An isoleucine in a loop of Immunity protein 50, a protein from Bacillales, offers a nonpolar handle at the edge of a surface made largely of β-strands. The binder designed against this site is a nanobody, numbered sequentially along its chain. All structures and binding effects described here are computed, and none is measured.

Target sequence, possibly a single domain: MFIQFDEYELLKLFESEPVTIGEKEAGVFIYSKTDSFGFKLVMTFSIYEKECSLSLNHHSYETPIFDVKLKDVERISCNYKQLKIQRNNSEKCIEAIFKPNFSLNILNL

Starting nanobody: QVQLVESGGALVQPGGSLRLSCAASGFSGRFHASRWYRQAPGKEREWVAGMVRDLDISSYEDSVKGRFTISRDDARNTVYLQMNSLKPEDTAVYYCNVYGDRTYWGQGTQVTVSS

Here is the predicted structure of the unmutated complex.
Amino acid sequence: MFIQFDEYELLKLFESEPVTIGEKEAGVFIYSKTDSFGFKLVMTFSIYEKECSLSLNHHSYETPIFDVKLKDVERISCNYKQLKIQRNNSEKCIEAIFKPNFSLNILNL
Amino acid sequence: QVQLVESGGALVQPGGSLRLSCAASGFSGRFHASRWYRQAPGKEREWVAGMVRDLDISSYEDSVKGRFTISRDDARNTVYLQMNSLKPEDTAVYYCNVYGDRTYWGQGTQVTVSS
């Protein structure tokens, strides 16, 4: 059992190929995107460990504006403007909105 | 300007150990991934080990698994590769590679395992 995701959909949303720690078979991916205000959203996930990290960064700060680590992740999905991270049949999830600029819709972490 | 400096390469006998270091300077952000590659004479550069910061996950190429350990020291912006039970086939130039705002490469450090 591993995180369900669509590489093509993530490529369309993040507009860049993921960075890996070695071979794709290791199942660890880093996606990132910087918006027009310089905020960088970084998503790191391991499909086999079912873990996902999401952080928002800006060069003006030494630490992330937020930094969230999620376990028991079942699915990462998205459309053209929004990222959704869903855990273990929970109705609650983290949603990151990409357009027009980054914002978070956190409904009970 | 970001610089990566590898060190710790040496001549060592089979069965010996070495610890490689990769010190980063000039970087004001976070490294999200760190990797070690190696290139033996006449061969393509190959991945050896990698780790992601945000999830504390490491992965290794099969031939070094159980012998090599990748680690980091965030306070020093330094990545390490502990190499134990070295074999002649581990002889190579070892390169550090980190991903932060973009991907950076070091210039390499020579490891020679010879009796």

That isoleucine, target I21, initially touches binder R35, W47, V52 and S59. Along the strands, binder H32 rests on target V42, binder Y99 on target V19 and I30, and binder L55 on the patch around target T44. Each design is compared with the incumbent, the best so far.

### Design 1

H32Y/V52S/S58T increases predicted affinity and becomes the incumbent. In CDR1, the longer tyrosine keeps histidine's contact with target V42, reaches target I30 and hydrogen-bonds to target N57. In CDR2, serine gives up valine's close packing, T58 only grazes the target, and L55 adds target S46. The tyrosine is a plausible source of the gain, though no edit is isolated.

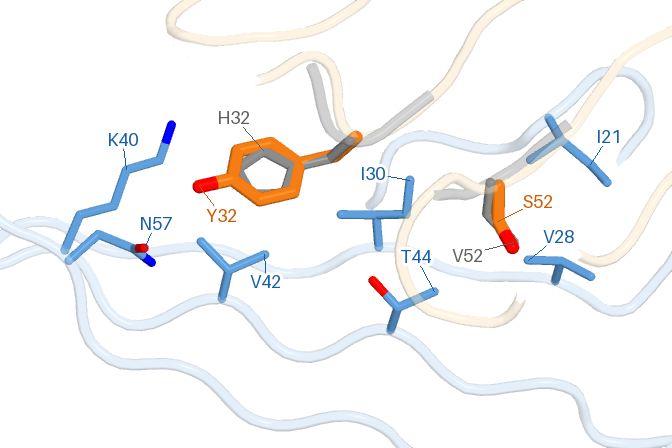
H32Y and V52S near target I30, V42, T44 and N57, with old side chains gray, new ones orange and target residues blue. Here and below, any dashes link polar atoms that lie close in one sampled model; some don't hold up in repeat predictions, and the text doesn't count them.

### Design 2

With S28T/Y32H/S52V/D54F, the modelled interface deteriorates sharply. Histidine loses target I30 and N57. Valine packs on target I30 and T44, and phenylalanine on target S55, P64 and D67, but these additions do not compensate, perhaps because an aromatic ring is a poor partner for aspartate.

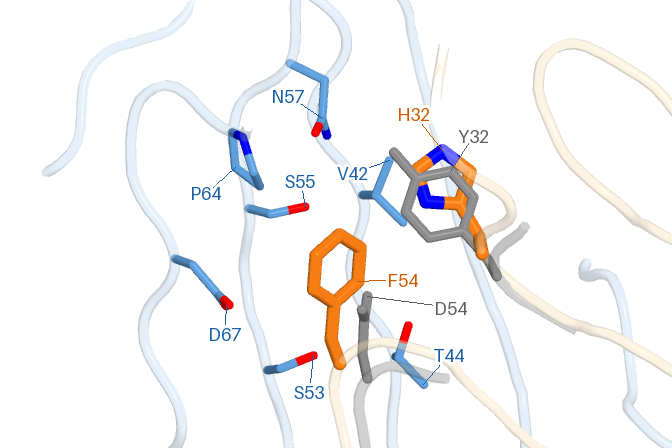
D54F and Y32H among target V42, N57, P64 and D67.

### Design 3

Y32N/G50F/S59L/D101E is much less likely to bind, by the model, which finds no reliable placement for it. Asparagine lacks tyrosine's ring and reach, and phenylalanine may crowd target I21, which binder G50 already brushes.

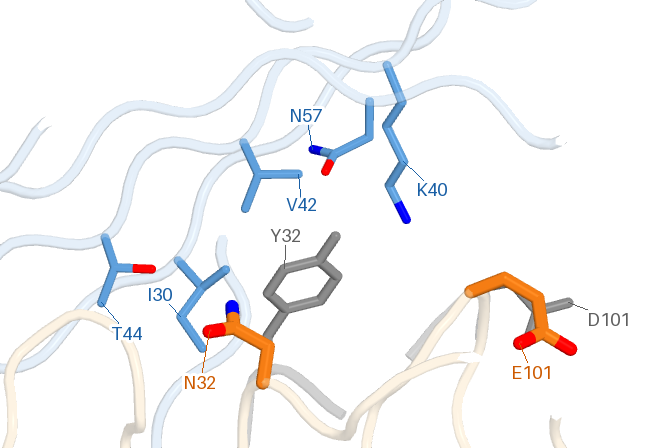
Y32N and D101E laid onto the earlier pose, near target K40, V42 and N57.

### Design 4

F31I/Y32H/S52D/G100S leaves predicted affinity about level, and the incumbent stays. Histidine again keeps only target V42, while binder D52 packs on target V28 and binder D54 gains a hydrogen bond to target T44. These contacts may offset the loss of tyrosine, which is evidently not indispensable.

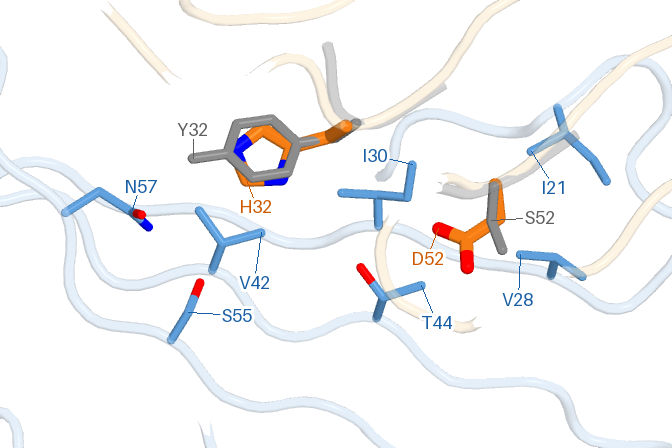
Y32H and S52D beside target V28, V42, T44 and N57.

### Design 5

R35W/I57H/S59H is expected to be a weaker binder. Tryptophan retains arginine's hold on target T20 and I21 and extends to V19. Binder H57 hydrogen-bonds to target E51, and binder H59 reaches target V28. Meanwhile binder Y32 loses target I30, and W47 loses target E23. The added bulk may unsettle neighbouring contacts.

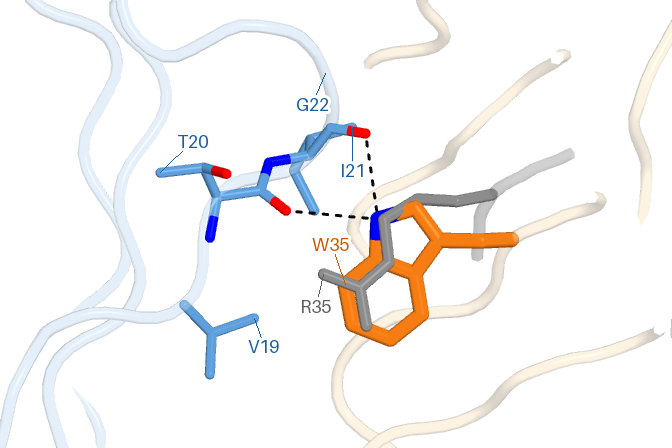
R35W against target V19, T20, I21 and G22.

### Design 6

Predicted affinity decreases with Y32D/R35K/I57L/S59F. Aspartate exchanges the hydrogen bond to target N57 for a salt bridge with target K40, while lysine reproduces arginine's contacts. Target V28 passes from binder position 57 to F59, and W47 again loses target E23. One possible cost is placing a charge against the nonpolar target I30 and V42.

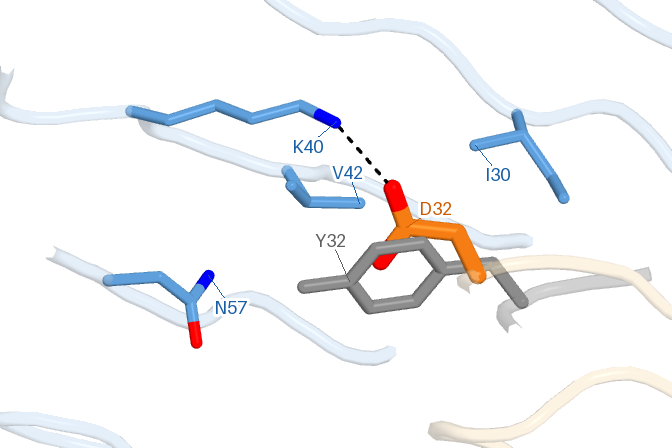
Y32D with target I30, K40, V42 and N57.

### Design 7

R35F/D54W/L55E/I57N is expected to be a far weaker binder. Glutamate abandons leucine's patch around target T44 and F45, and the adjacent tryptophan takes over most of it. This apparent shift brings binder D56 near the like-charged target E49. At the target loop, phenylalanine cannot supply arginine's hydrogen bond to the T20 backbone, and binder W47 loses its bond to I21.

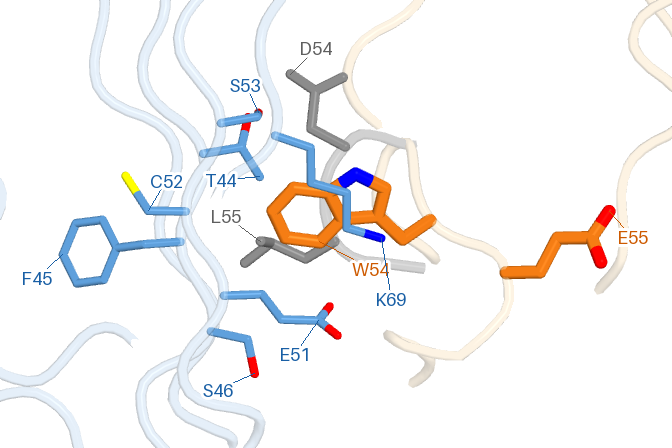
D54W and L55E near target T44, F45 and K69, with the old binder laid onto the new pose.

### Design 8

The model rates Y32G/L55G/S59T much less likely to bind and cannot settle on a complex. The glycines remove both the ring over target V42 and the leucine over target T44, probably leaving too little to grip the strands.

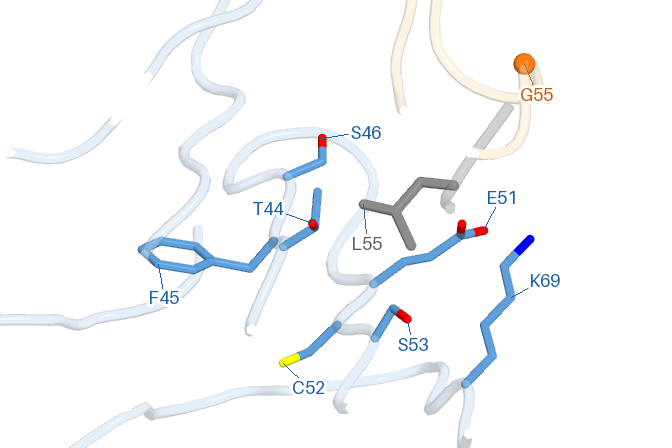
L55G laid onto the earlier pose, facing target T44, F45, S46 and K69.

### Design 9

The modelled interface deteriorates with Y32S/D54E/Y99L/D101N. Serine touches target I30 but loses V42 and N57. In CDR3, leucine preserves packing on target V19 and I30 without tyrosine's hydrogen bond to target S32. The other edits remain marginal to the interface, suggesting that the lost tyrosines matter more.

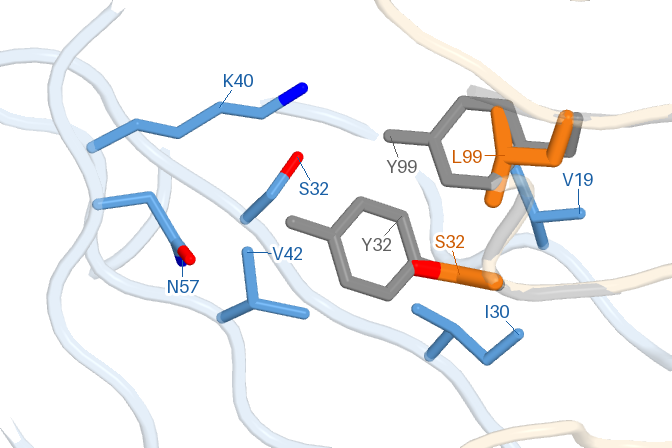
Y99L and Y32S near target V19, I30, S32 and V42.

### Design 10

R30P/F31I/D54K/T103D is expected to be a stronger binder and replaces the incumbent. Where aspartate only skimmed the strands, lysine forms a salt bridge with target D67. Proline makes little contact, and I31 and D103 make no lasting one. The gain comes despite binder Y32 losing target I30, and binder Y99 and G100 losing their hydrogen bonds. Charge complementarity is the likeliest explanation, although the accompanying edits may contribute.

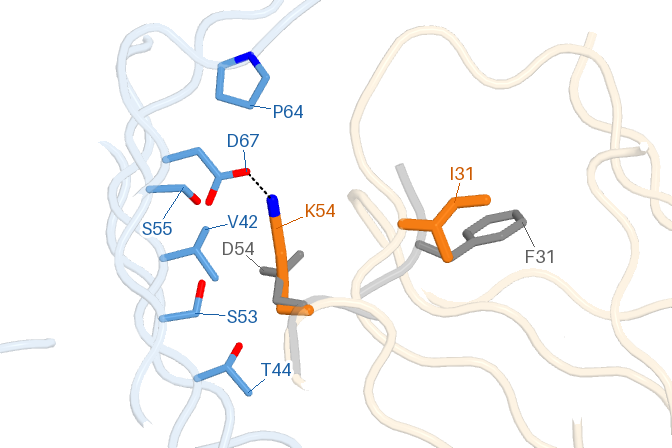
D54K and F31I, with target S55, P64 and D67.

### Design 11

P30R/Y32H/S52T sharply decreases predicted affinity. Arginine packs on target P64, but histidine forfeits the hydrogen bond to target N57, and binder L55 loses target S46. Threonine is as loosely engaged as serine. Design 4 tolerated similar losses, so the contacts do not fully explain the size of this drop.

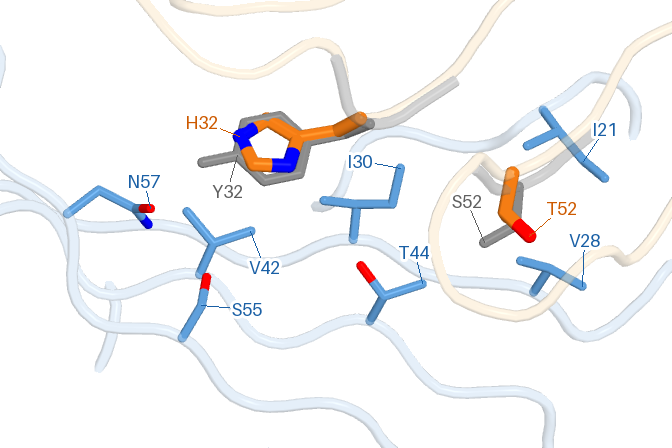
Y32H and S52T beside target V28, V42, T44 and N57.

### Design 12

By the model, P30A/Y32P/A33P/G50Y is far less likely to bind. No dependable pose emerges. Consecutive prolines may distort CDR1 while removing its tyrosine, and position 50 again receives a large ring close to target I21.

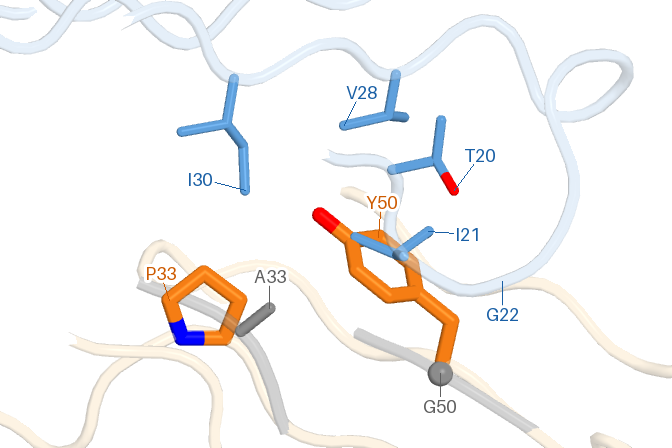
G50Y and A33P laid onto the earlier pose, near target I21, G22 and I30.

### Design 13

For K54R/L55T/Y99E, predicted affinity decreases steeply, and the binder's position is uncertain. Arginine could in principle still pair with target D67. More likely liabilities are threonine, shorter and more polar than leucine, and glutamate, which replaces a ring that lay against target V19 and I30 with a charge.

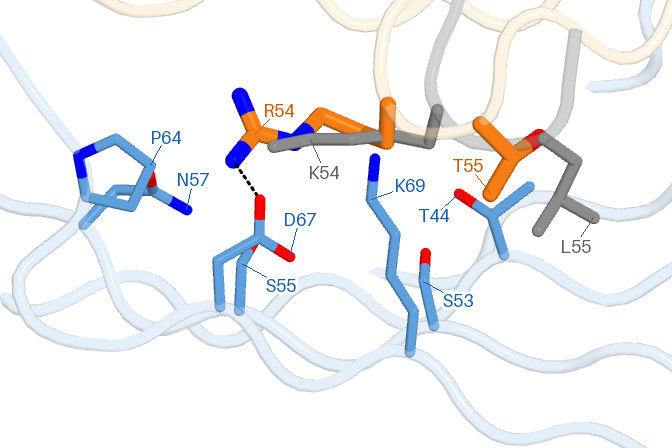
L55T and K54R with target T44, D67 and K69.

### Design 14

The modelled interface deteriorates markedly with S52H/K54N/L55W. Histidine fills the space by target I21, V28 and I30 and hydrogen-bonds to target T44. Tryptophan covers much of leucine's patch and bonds to target E51, but loses K69. Asparagine gives up the salt bridge to target D67, a loss that the extra packing apparently cannot repay.

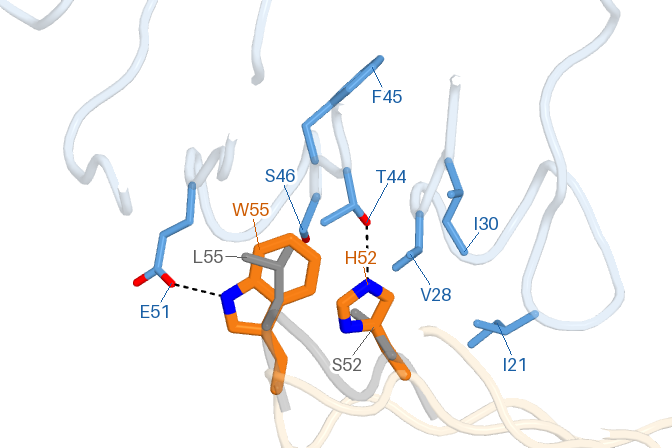
L55W and S52H against target I21, T44, F45 and E51.

### Design 15

R35E/K54N/Y99R/D101R is expected to be a much weaker binder, with no trustworthy pose. Glutamate cannot donate arginine's hydrogen bond to the target T20 backbone, asparagine lacks the charge to pair with target D67, and R99 puts a charge where tyrosine met nonpolar side chains. Any of these could contribute.

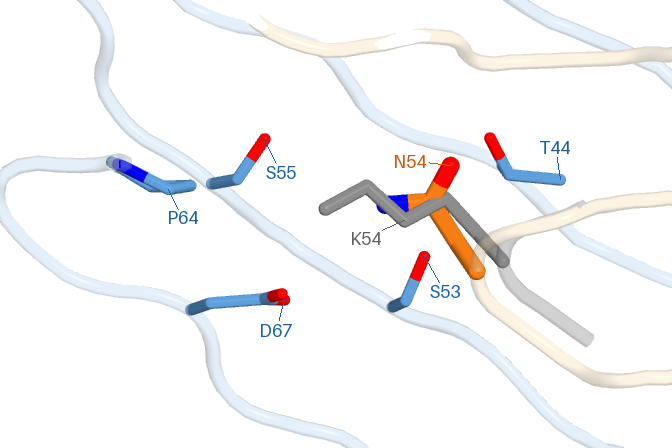
K54N near target S55, P64 and D67.

### Design 16

Predicted affinity decreases greatly with S28R/G50D/L55Q/T58S. Glutamine bonds to the target T44 backbone but keeps little of leucine's packing. Binder D50 bonds to the backbone of target G22, yet binder R35 loses its grip on that loop and W47 loses its hydrogen bond, as though aspartate displaces them. A new bond from binder R28 to the target H59 backbone does not compensate.

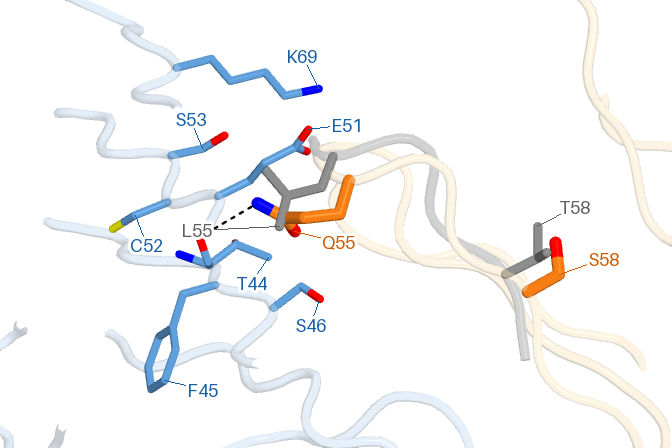
L55Q and T58S, with target T44, F45, S46 and E51.

### Design 17

S28T/R53T/D56G/G100S leaves the modelled interface essentially as good as before, and is not retained. None of these positions engages the target firmly before or after editing, which probably explains the tolerance. Binder Y32 regains target I30 without evident benefit.

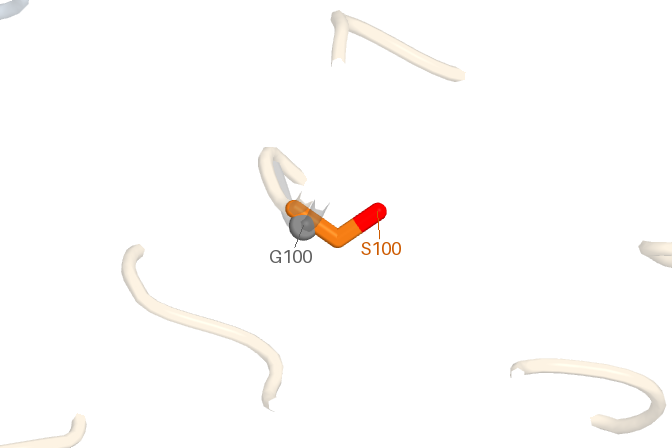
G100S, with no target residue close enough to be drawn.

### The final design and its site

Design 10 is the best overall, carrying R30P/F31I/H32Y/V52S/D54K/S58T/T103D. Its interface is confidently modelled, and it is expected to be a far stronger binder than the starting nanobody.

Final sequence: QVQLVESGGALVQPGGSLRLSCAASGFSGPIYASRWYRQAPGKEREWVAGMSRKLDITSYEDSVKGRFTISRDDARNTVYLQMNSLKPEDTAVYYCNVYGDRDYWGQGTQVTVSS

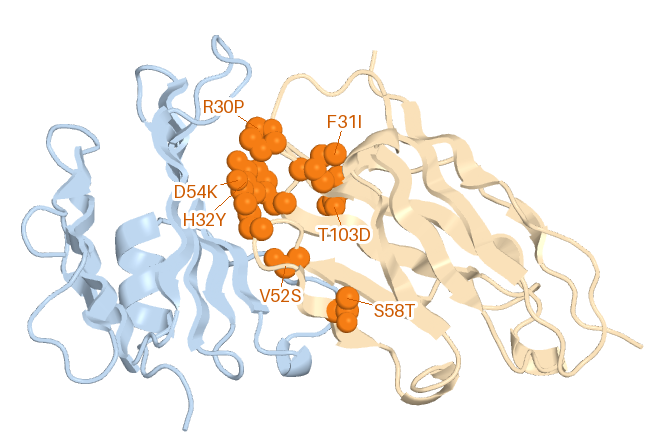
The final complex, with the target pale blue, the binder pale orange and side chains that differ from the start as orange spheres.

Because edits always come in groups, preferences at single positions remain inferences. On the strands, the predictions favor leucine at binder position 55, over target T44 and F45: every design replacing it fares far worse. They also favor lysine at binder 54, opposite target D67, and generally tyrosine at binder 32, spanning target V42 and N57. Binder Y99 supplies a ring for target V19 and I30.

At the target loop around I21, the predictions favor binder R35 and W47 as backbone hydrogen-bond donors, with glycine at 50 and serine at 59 leaving room. Binder I57 adds packing on target E49. They disfavor bulk beside this loop, charge at binder 99, and small, polar or oversized replacements for L55. Extra contacts elsewhere seldom make up for disturbing these positions.